Biochemist: Which surface does this nanobody cover on its target, the hydrogenase maturation factor HypA from an Archaeoglobi archaeon?

Target: MHEYSVAYQIYETLKNVISEREDVKRVRKVSLEIGELTMINPEQLEFCFRAIISDDELMSSAELEIEMKKAEVECGRCGRIDEPIMGIFICPKCGGTLKISGGRDLIIKSVDLEVES

Starting nanobody: QVQLQESGGGLVQAGGSLRLSCAASGRTDSLYAMGWFRQAPGKEREFVATITLILNIIYYTDSVKGRFTISRDNAKNTVYLQMNSLKPDDTAVYYCAALRSSDGVGRNPGGYDYWGQGTQVTVSS

Backbone model:
Amino acid sequence: MHEYSVAYQIYETLKNVISEREDVKRVRKVSLEIGELTMINPEQLEFCFRAIISDDELMSSAELEIEMKKAEVECGRCGRIDEPIMGIFICPKCGGTLKISGGRDLIIKSVDLEVES
Amino acid sequence: QVQLQESGGGLVQAGGSLRLSCAASGRTDSLYAMGWFRQAPGKEREFVATITLILNIIYYTDSVKGRFTISRDNAKNTVYLQMNSLKPDDTAVYYCAALRSSDGVGRNPGGYDYWGQGTQVTVSS
């Protein structure tokens, strides 16, 4: 499952980042920014991620916050195009070529930790 | 088997921008992730950003969030670091790094298998 592979890579990155600190009691929240062109289903990703972290002492109770981010689409003649991208890269107004930027990344935006005091 | 070459460093005033490039050559098809580290005089090398090369999973250190953007060009085996709103505290030698195993991805320099020679970034006040 694509979302499982994605969730596992997120988990491995977080595990390595957190392991560099010795004072972490638990992870409170992980915030993700997910580009629409990744074609990741956020509900399926959360389901897979929760299954993966369920046995991890530090992460098992973490909240997962997901923000989906649109790609920026421009036509050289018509300017910004706000219509949804459905695999069509031709300007709906003039038939010209569209330039698409962003929307292809998954960013681990923040990791909120509870630390020992 | 992998060579990394940074470019794009220089002197810039605070508030300015620079774009660093890291060209990878050799057996780049086996790489899992690439990233940027930096080292200021008298300090240890610190993590800046990482990107995984199949799924584009990105992580930034807190001090650069919102100002720096890591990206890559699949066709050229090149990773970029766009640095905006630069501060004097960003002054450092910037190193490109790459790794083959997901176990090493993260903030620890020891997890990275290949390193460039570095490019100097100097931000004047």
């Amino acid at each position: 499952m694509h979302e499982y592979s994605v969730a596992y890579q997120i988990y491995e990155t977080l595990k390595n980042v957190i392991s560099e600190r010795e004072d972490v009691k638990r992870v409170r929240k992980v915030s993700l920014e997910i580009g629409e062109l990744t074609m990741i289903n956020p509900e399926q990703l959360e389901f897979c991620f929760r299954a993966i972290i369920s046995d991890d002492e530090l992460m098992s109770s973490a909240e997962l916050e997901i923000e989906m981010k649109k790609a920026e689409v421009e036509c050289g003649r018509c300017g910004r195009i706000d219509e949804p991208i459905m695999g069509i890269f031709i300007c709906p107004k003039c038939g010209g070529t569209l330039k698409i930027s962003g929307g292809r990344d998954l960013i681990i935006k923040s990791v909120d930790l509870e630390v020992e005091s | 088997q992998v060579q990394l070459q940074e470019s794009g460093g220089g002197l810039v005033q605070a508030g300015g921008s620079l774009r660093l490039s890291c060209a990878a050559s050799g057996r780049t098809d086996s790489l899992y992730a690439m990233g940027w580290f930096r080292q200021a005089p008298g300090k240890e090398r610190e993590f800046v950003a990482t990107i995984t090369l199949i799924l584009n999973i990105i992580y930034y250190t807190d001090s650069v969030k919102g100002r720096f953007t890591i990206s890559r060009d699949n066709a050229k085996n090149t990773v970029y670091l766009q640095m905006n709103s630069l501060k004097p505290d960003d002054t450092a030698v910037y190193y490109c790094a790459a790794l083959r195993s997901s176990d090493g991805v993260g903030r620890n320099p020891g997890g990275y298998d290949y390193w460039g020679q570095g490019t100097q970034v100097t931000v004047s006040s």

Structural biologist: It covers a helix and a strand. Numbering each chain sequentially, without an antibody scheme, CDR2 pairs backbone to backbone with the target's strand at L106 and I108 and reaches the helix around Q9. CDR3 meets that helix at E12, N16 and E20. Every structure and binding effect here comes from computation, with nothing measured.

Biochemist: What does L55M do in the binder's CDR2?

Structural biologist: The variant ranks higher and becomes the incumbent, the design that further swaps build on. Leucine lies against the target's V6 and Q9, whereas methionine reaches T38. That exchange does not obviously explain the gain.

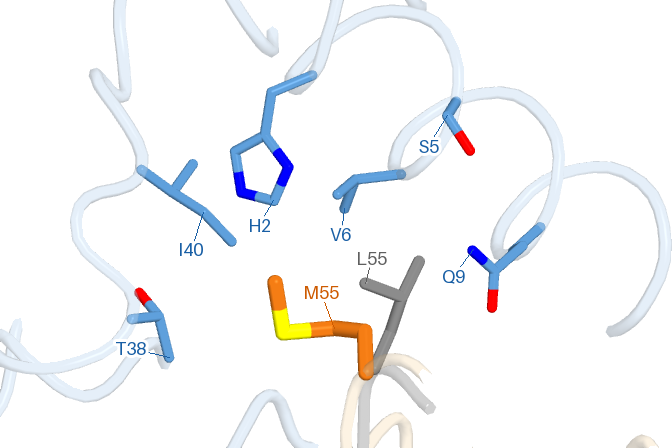
L55M near target H2, S5, V6, Q9, T38 and I40, with the old side chain gray, the new one orange and target residues blue. Only one of the repeated predictions is pictured each time, with dashes for its possible hydrogen bonds; a bond that most other predictions lack is treated as absent in the text.

Biochemist: And D103N with V105Y, in CDR3?

Structural biologist: The pair is predicted to be neutral, so the incumbent stays. Both positions give up backbone hydrogen bonds to target N16. The binder shifts, and new CDR2 packing against target Q9, I10 and V111 may compensate.

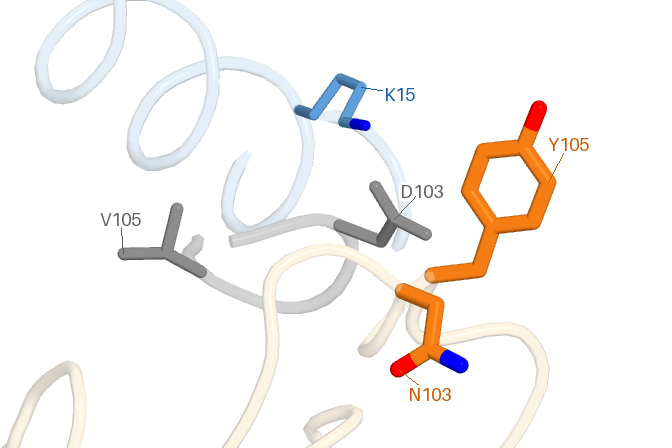
V105Y and D103N near target K15, with the old binder laid onto the new pose.

Biochemist: How about Y59I with D103S?

Structural biologist: Predicted affinity rises, and both swaps are kept. In CDR2, residue 59 still touches target I108 but trades V17 for T13. Serine 103 retains the backbone bond to target N16 while removing a negative charge near E12. Less repulsion could help, though neither swap is isolated.

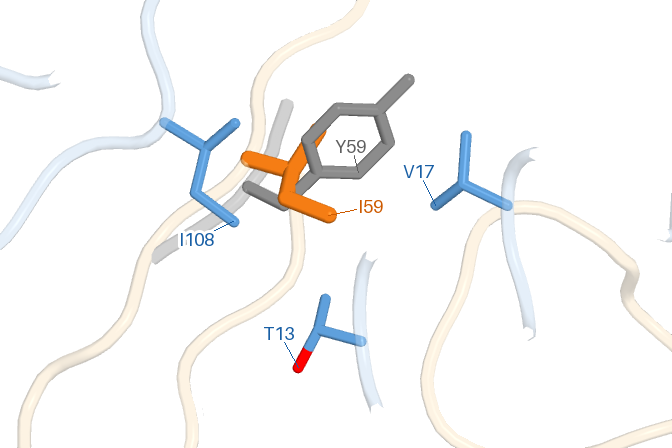
Y59I beside target T13, V17 and I108.

Biochemist: What comes of I58K with G104I?

Structural biologist: This variant ranks far lower. The incumbent's I58 rests on D105 and I107 of the target strand, and its G104, in CDR3, grazes target N16. The variant cannot be placed reliably, so its contacts offer no explanation.

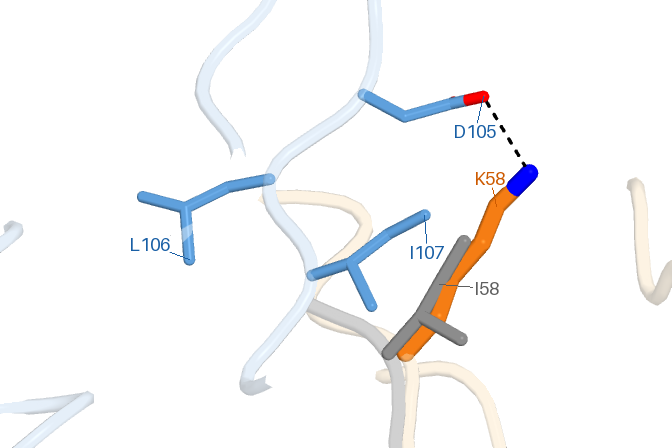
I58K beside target D105, L106 and I107.

Biochemist: And Y32S in CDR1 with N56F in CDR2?

Structural biologist: Predicted affinity falls sharply. Residue 32 loses its hydrogen bond to target Q9. Asparagine 56 bonds to target D105 and the L106 backbone, while phenylalanine only brushes them. Either loss could matter.

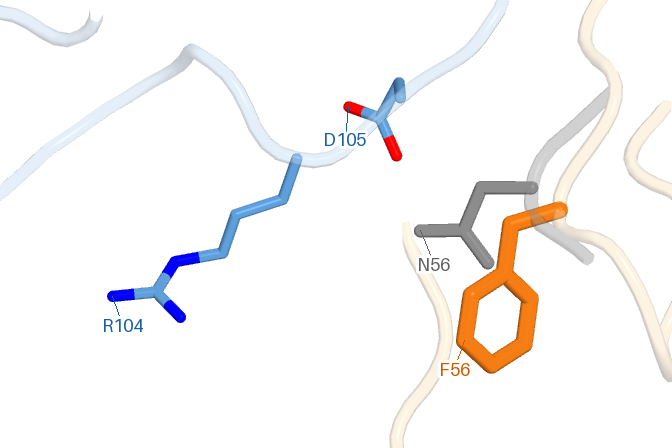
N56F beside target R104 and D105.

Biochemist: What about I54S with M55F, both in CDR2?

Structural biologist: The variant is predicted to bind better and takes over as incumbent. Isoleucine 54 has no consistent partner, but serine hydrogen-bonds to target Q9, as binder T52 now does too. Methionine, by this stage against target V6 and Q9, gives way to a ring that also covers H2 and S5. Broader packing and added polar bonds may both contribute.

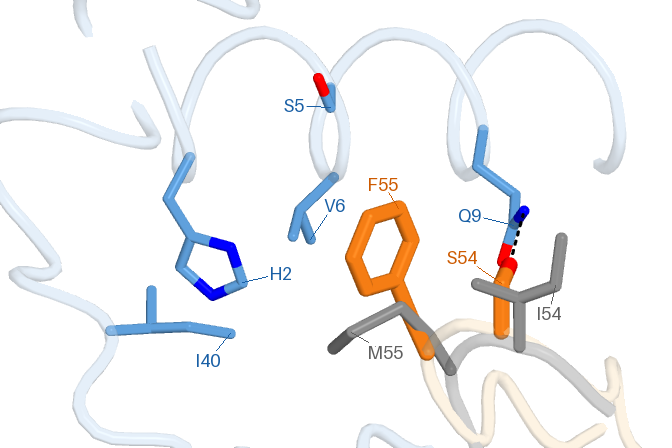
M55F and I54S among target H2, S5, V6, Q9 and I40.

Biochemist: What does I58K do alone?

Structural biologist: It ranks lower. Lysine keeps the backbone pairing and forms a salt bridge with target D105, but leaves target I107. Binder N56 also loses its hold on target D105 and L106. The charge pair apparently cannot repay what it displaces.

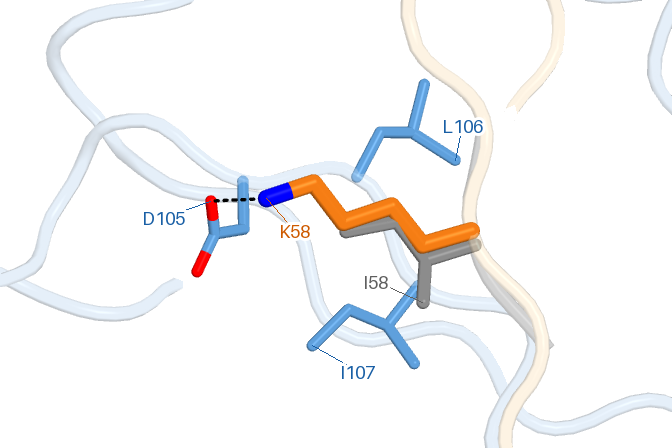
I58K with target D105, L106 and I107.

Biochemist: And S102D with G104L, in CDR3?

Structural biologist: Together they are predicted to be deleterious. Leucine makes fuller contact with target N16 than glycine does, but residue 102 loses its hydrogen bonds to target E12 and N16. Aspartate may be repelled by that glutamate.

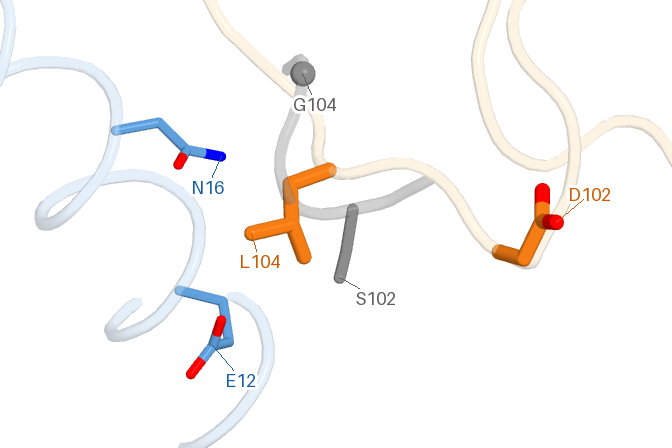
G104L and S102D near target E12 and N16.

Biochemist: How does N56Q fare with G104I?

Structural biologist: It is predicted to bind far worse. Glutamine lengthens the side chain that bonds to target D105, and isoleucine adds bulk near target N16. No trustworthy pose emerges, leaving the cause open.

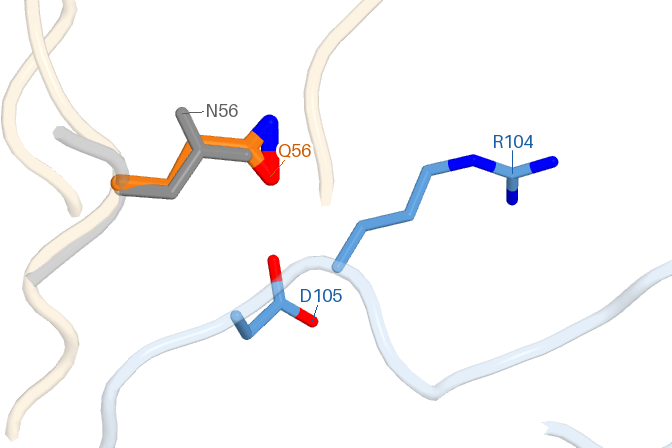
N56Q beside target R104 and D105.

Biochemist: Suppose I58K comes with G106Y in CDR3?

Structural biologist: That ranks far lower. Tyrosine settles against target T13 and N16, where glycine only skims V17 and E20. Lysine again bridges to target D105 and leaves I107, while binder N56 and S54 lose hydrogen bonds to target D105 and Q9. Those losses may outweigh the added packing.

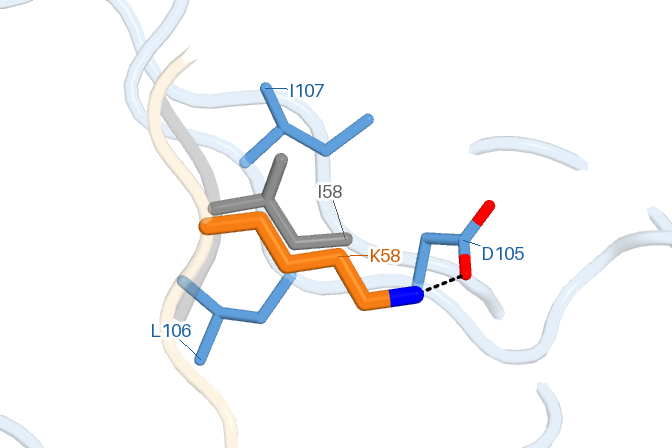
I58K near target D105, L106 and I107.

Biochemist: What about I58K with G104I on the present incumbent?

Structural biologist: Predicted affinity drops steeply here too. Lysine makes its salt bridge and this time retains target I107, while isoleucine, like glycine, hardly meets target N16. The same hydrogen bonds from binder S54 and N56 disappear, which may account for part of the drop.

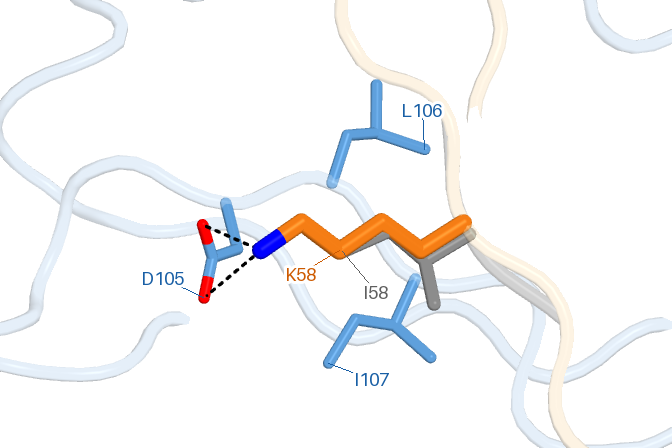
I58K alongside target D105, L106 and I107.

Biochemist: And R107M in CDR3?

Structural biologist: The ranking is about level, so arginine stays. Methionine forfeits the salt bridge to target E20 but preserves the backbone hydrogen bond to it, suggesting that the charge adds little.

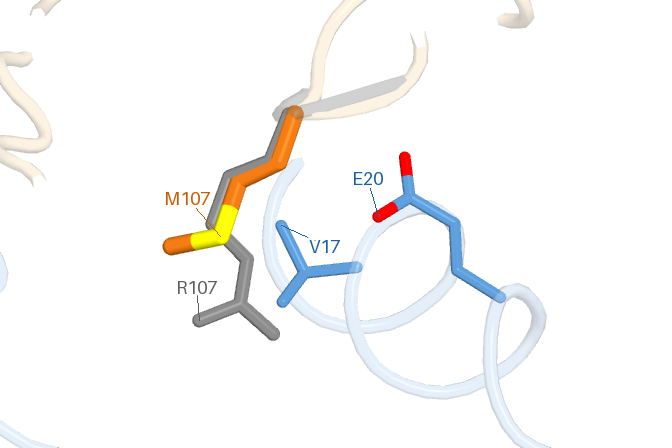
R107M beside target V17 and E20.

Biochemist: What happens with I58K and V105G?

Structural biologist: Predicted affinity is essentially unchanged, and neither is adopted. Lysine trades target I107 for the D105 salt bridge. Glycine 105 gives up valine's packing on target T13 and its bond to N16, which binder G104 now supplies. A more flexible loop might offset the lysine's cost, but the contacts do not settle it.

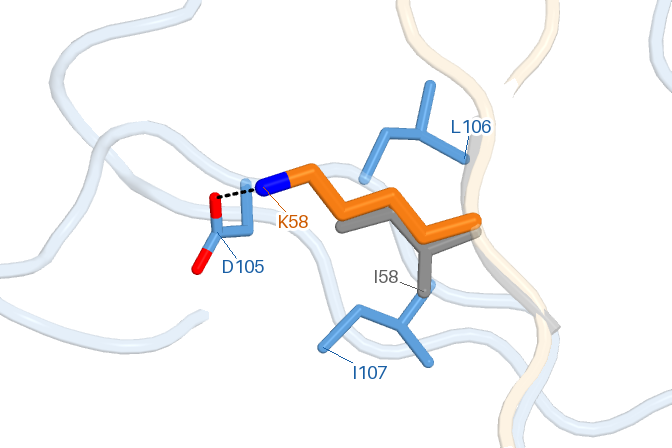
I58K next to target D105, L106 and I107.

Biochemist: What does G104I do by itself?

Structural biologist: It is predicted to be strongly deleterious. Isoleucine gains contact with target E12 and N16, yet binder Y32 and T52 lose contacts with target Q9, and F55 picks up new neighbours. Glycine allows backbone shapes that a branched residue resists, so a change in the loop may disturb the wider fit.

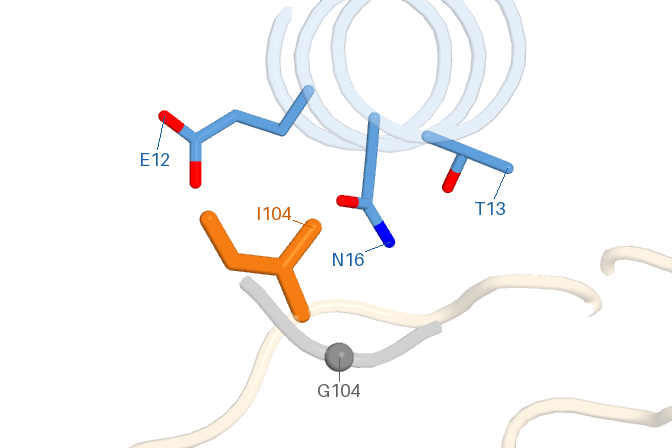
G104I beside target E12, T13 and N16.

Biochemist: And N56Q with I59Y?

Structural biologist: The variant ranks far below the incumbent. Glutamine keeps the backbone bond to target L106 but loses D105, perhaps through its extra length. Tyrosine touches target V17 instead of T13, and some contacts with target Q9 vanish. The two effects cannot be separated.

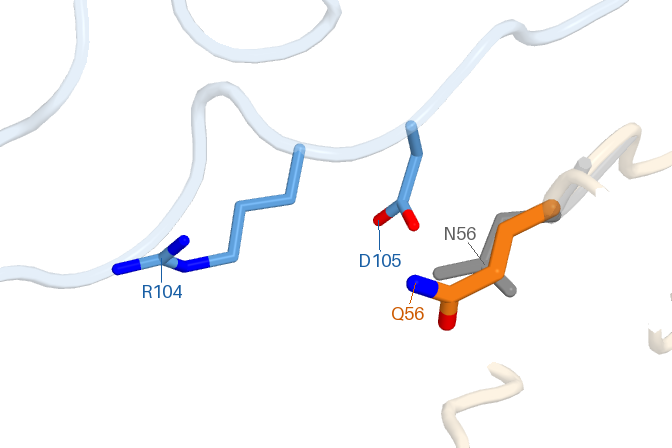
N56Q near target R104 and D105.

Biochemist: How about G104I with G106Y?

Structural biologist: That is predicted to bind much worse. Both glycines touch the target only lightly. Isoleucine now makes a backbone bond to target N16 and tyrosine leans on T13, but binder V105 loses its own N16 bond. The loop may tolerate the bulk poorly, consistent with G104I alone.

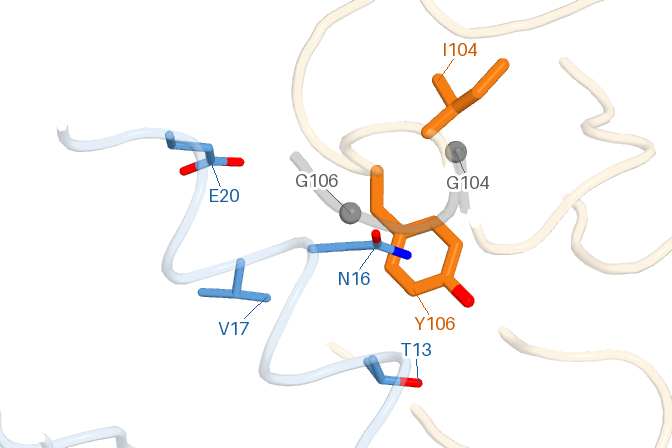
G106Y and G104I along target T13, N16, V17 and E20.

Biochemist: And V105G alone?

Structural biologist: It is predicted to be neutral, and valine remains. The position loses its contacts with target T13 and N16, but new backbone bonds, from binder G104 to N16 and from binder F55 to target Q9, may make up the difference.

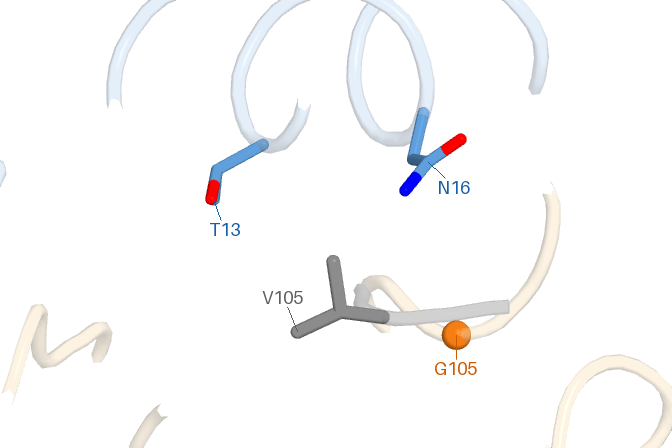
V105G beside target T13 and N16.

Biochemist: What does F55L do?

Structural biologist: Predicted affinity falls. Leucine still covers target V6 and Q9 but misses H2 and S5. This single swap suggests that the ring's wider reach along the helix is useful.

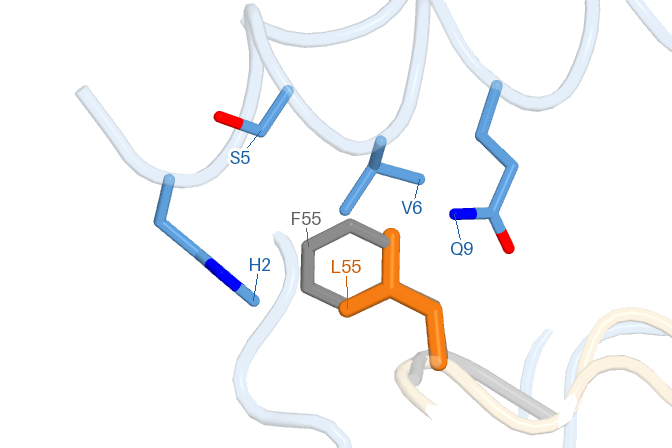
F55L beside target H2, S5, V6 and Q9.

Biochemist: Which design is best overall?

Structural biologist: The incumbent carrying I54S, L55F, Y59I and D103S relative to the start. It ranks far higher than the starting nanobody, and its interface is predicted with confidence.

Final nanobody: QVQLQESGGGLVQAGGSLRLSCAASGRTDSLYAMGWFRQAPGKEREFVATITLSFNIIIYTDSVKGRFTISRDNAKNTVYLQMNSLKPDDTAVYYCAALRSSSGVGRNPGGYDYWGQGTQVTVSS

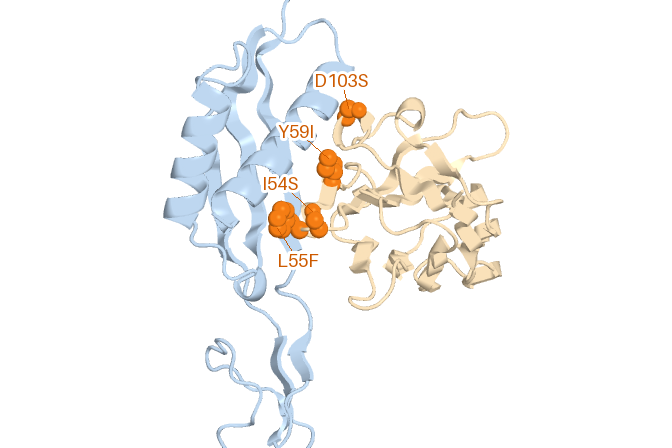
The final complex, with the target pale blue, the binder pale orange and side chains that differ from the start as orange spheres.

Biochemist: So what does this target want from a binder?

Structural biologist: The predictions favor a CDR2 that pairs with the target strand. That means a short amide at binder position 56 for target D105, isoleucine at 58 over target I107, and hydrophobic residues at 57 and 59 between strand and helix. They also favor phenylalanine at 55 across the start of the helix, and hydroxyl groups at 32, 52 and 54 around target Q9, although several of these preferences rest on paired swaps or contacts alone.

In CDR3, they favor small, uncharged residues at 102 and 103 near target E12, glycine at 104, and backbone hydrogen bonds to target N16 and E20. The side chains of binder V105 and R107 appear less important. The predictions argue against bulk at 104, generally against lysine at 58, and more tentatively against enlarging 56 or placing acids near target E12. A new contact here seems worthwhile mainly when the existing bonds to target Q9 and D105 survive it.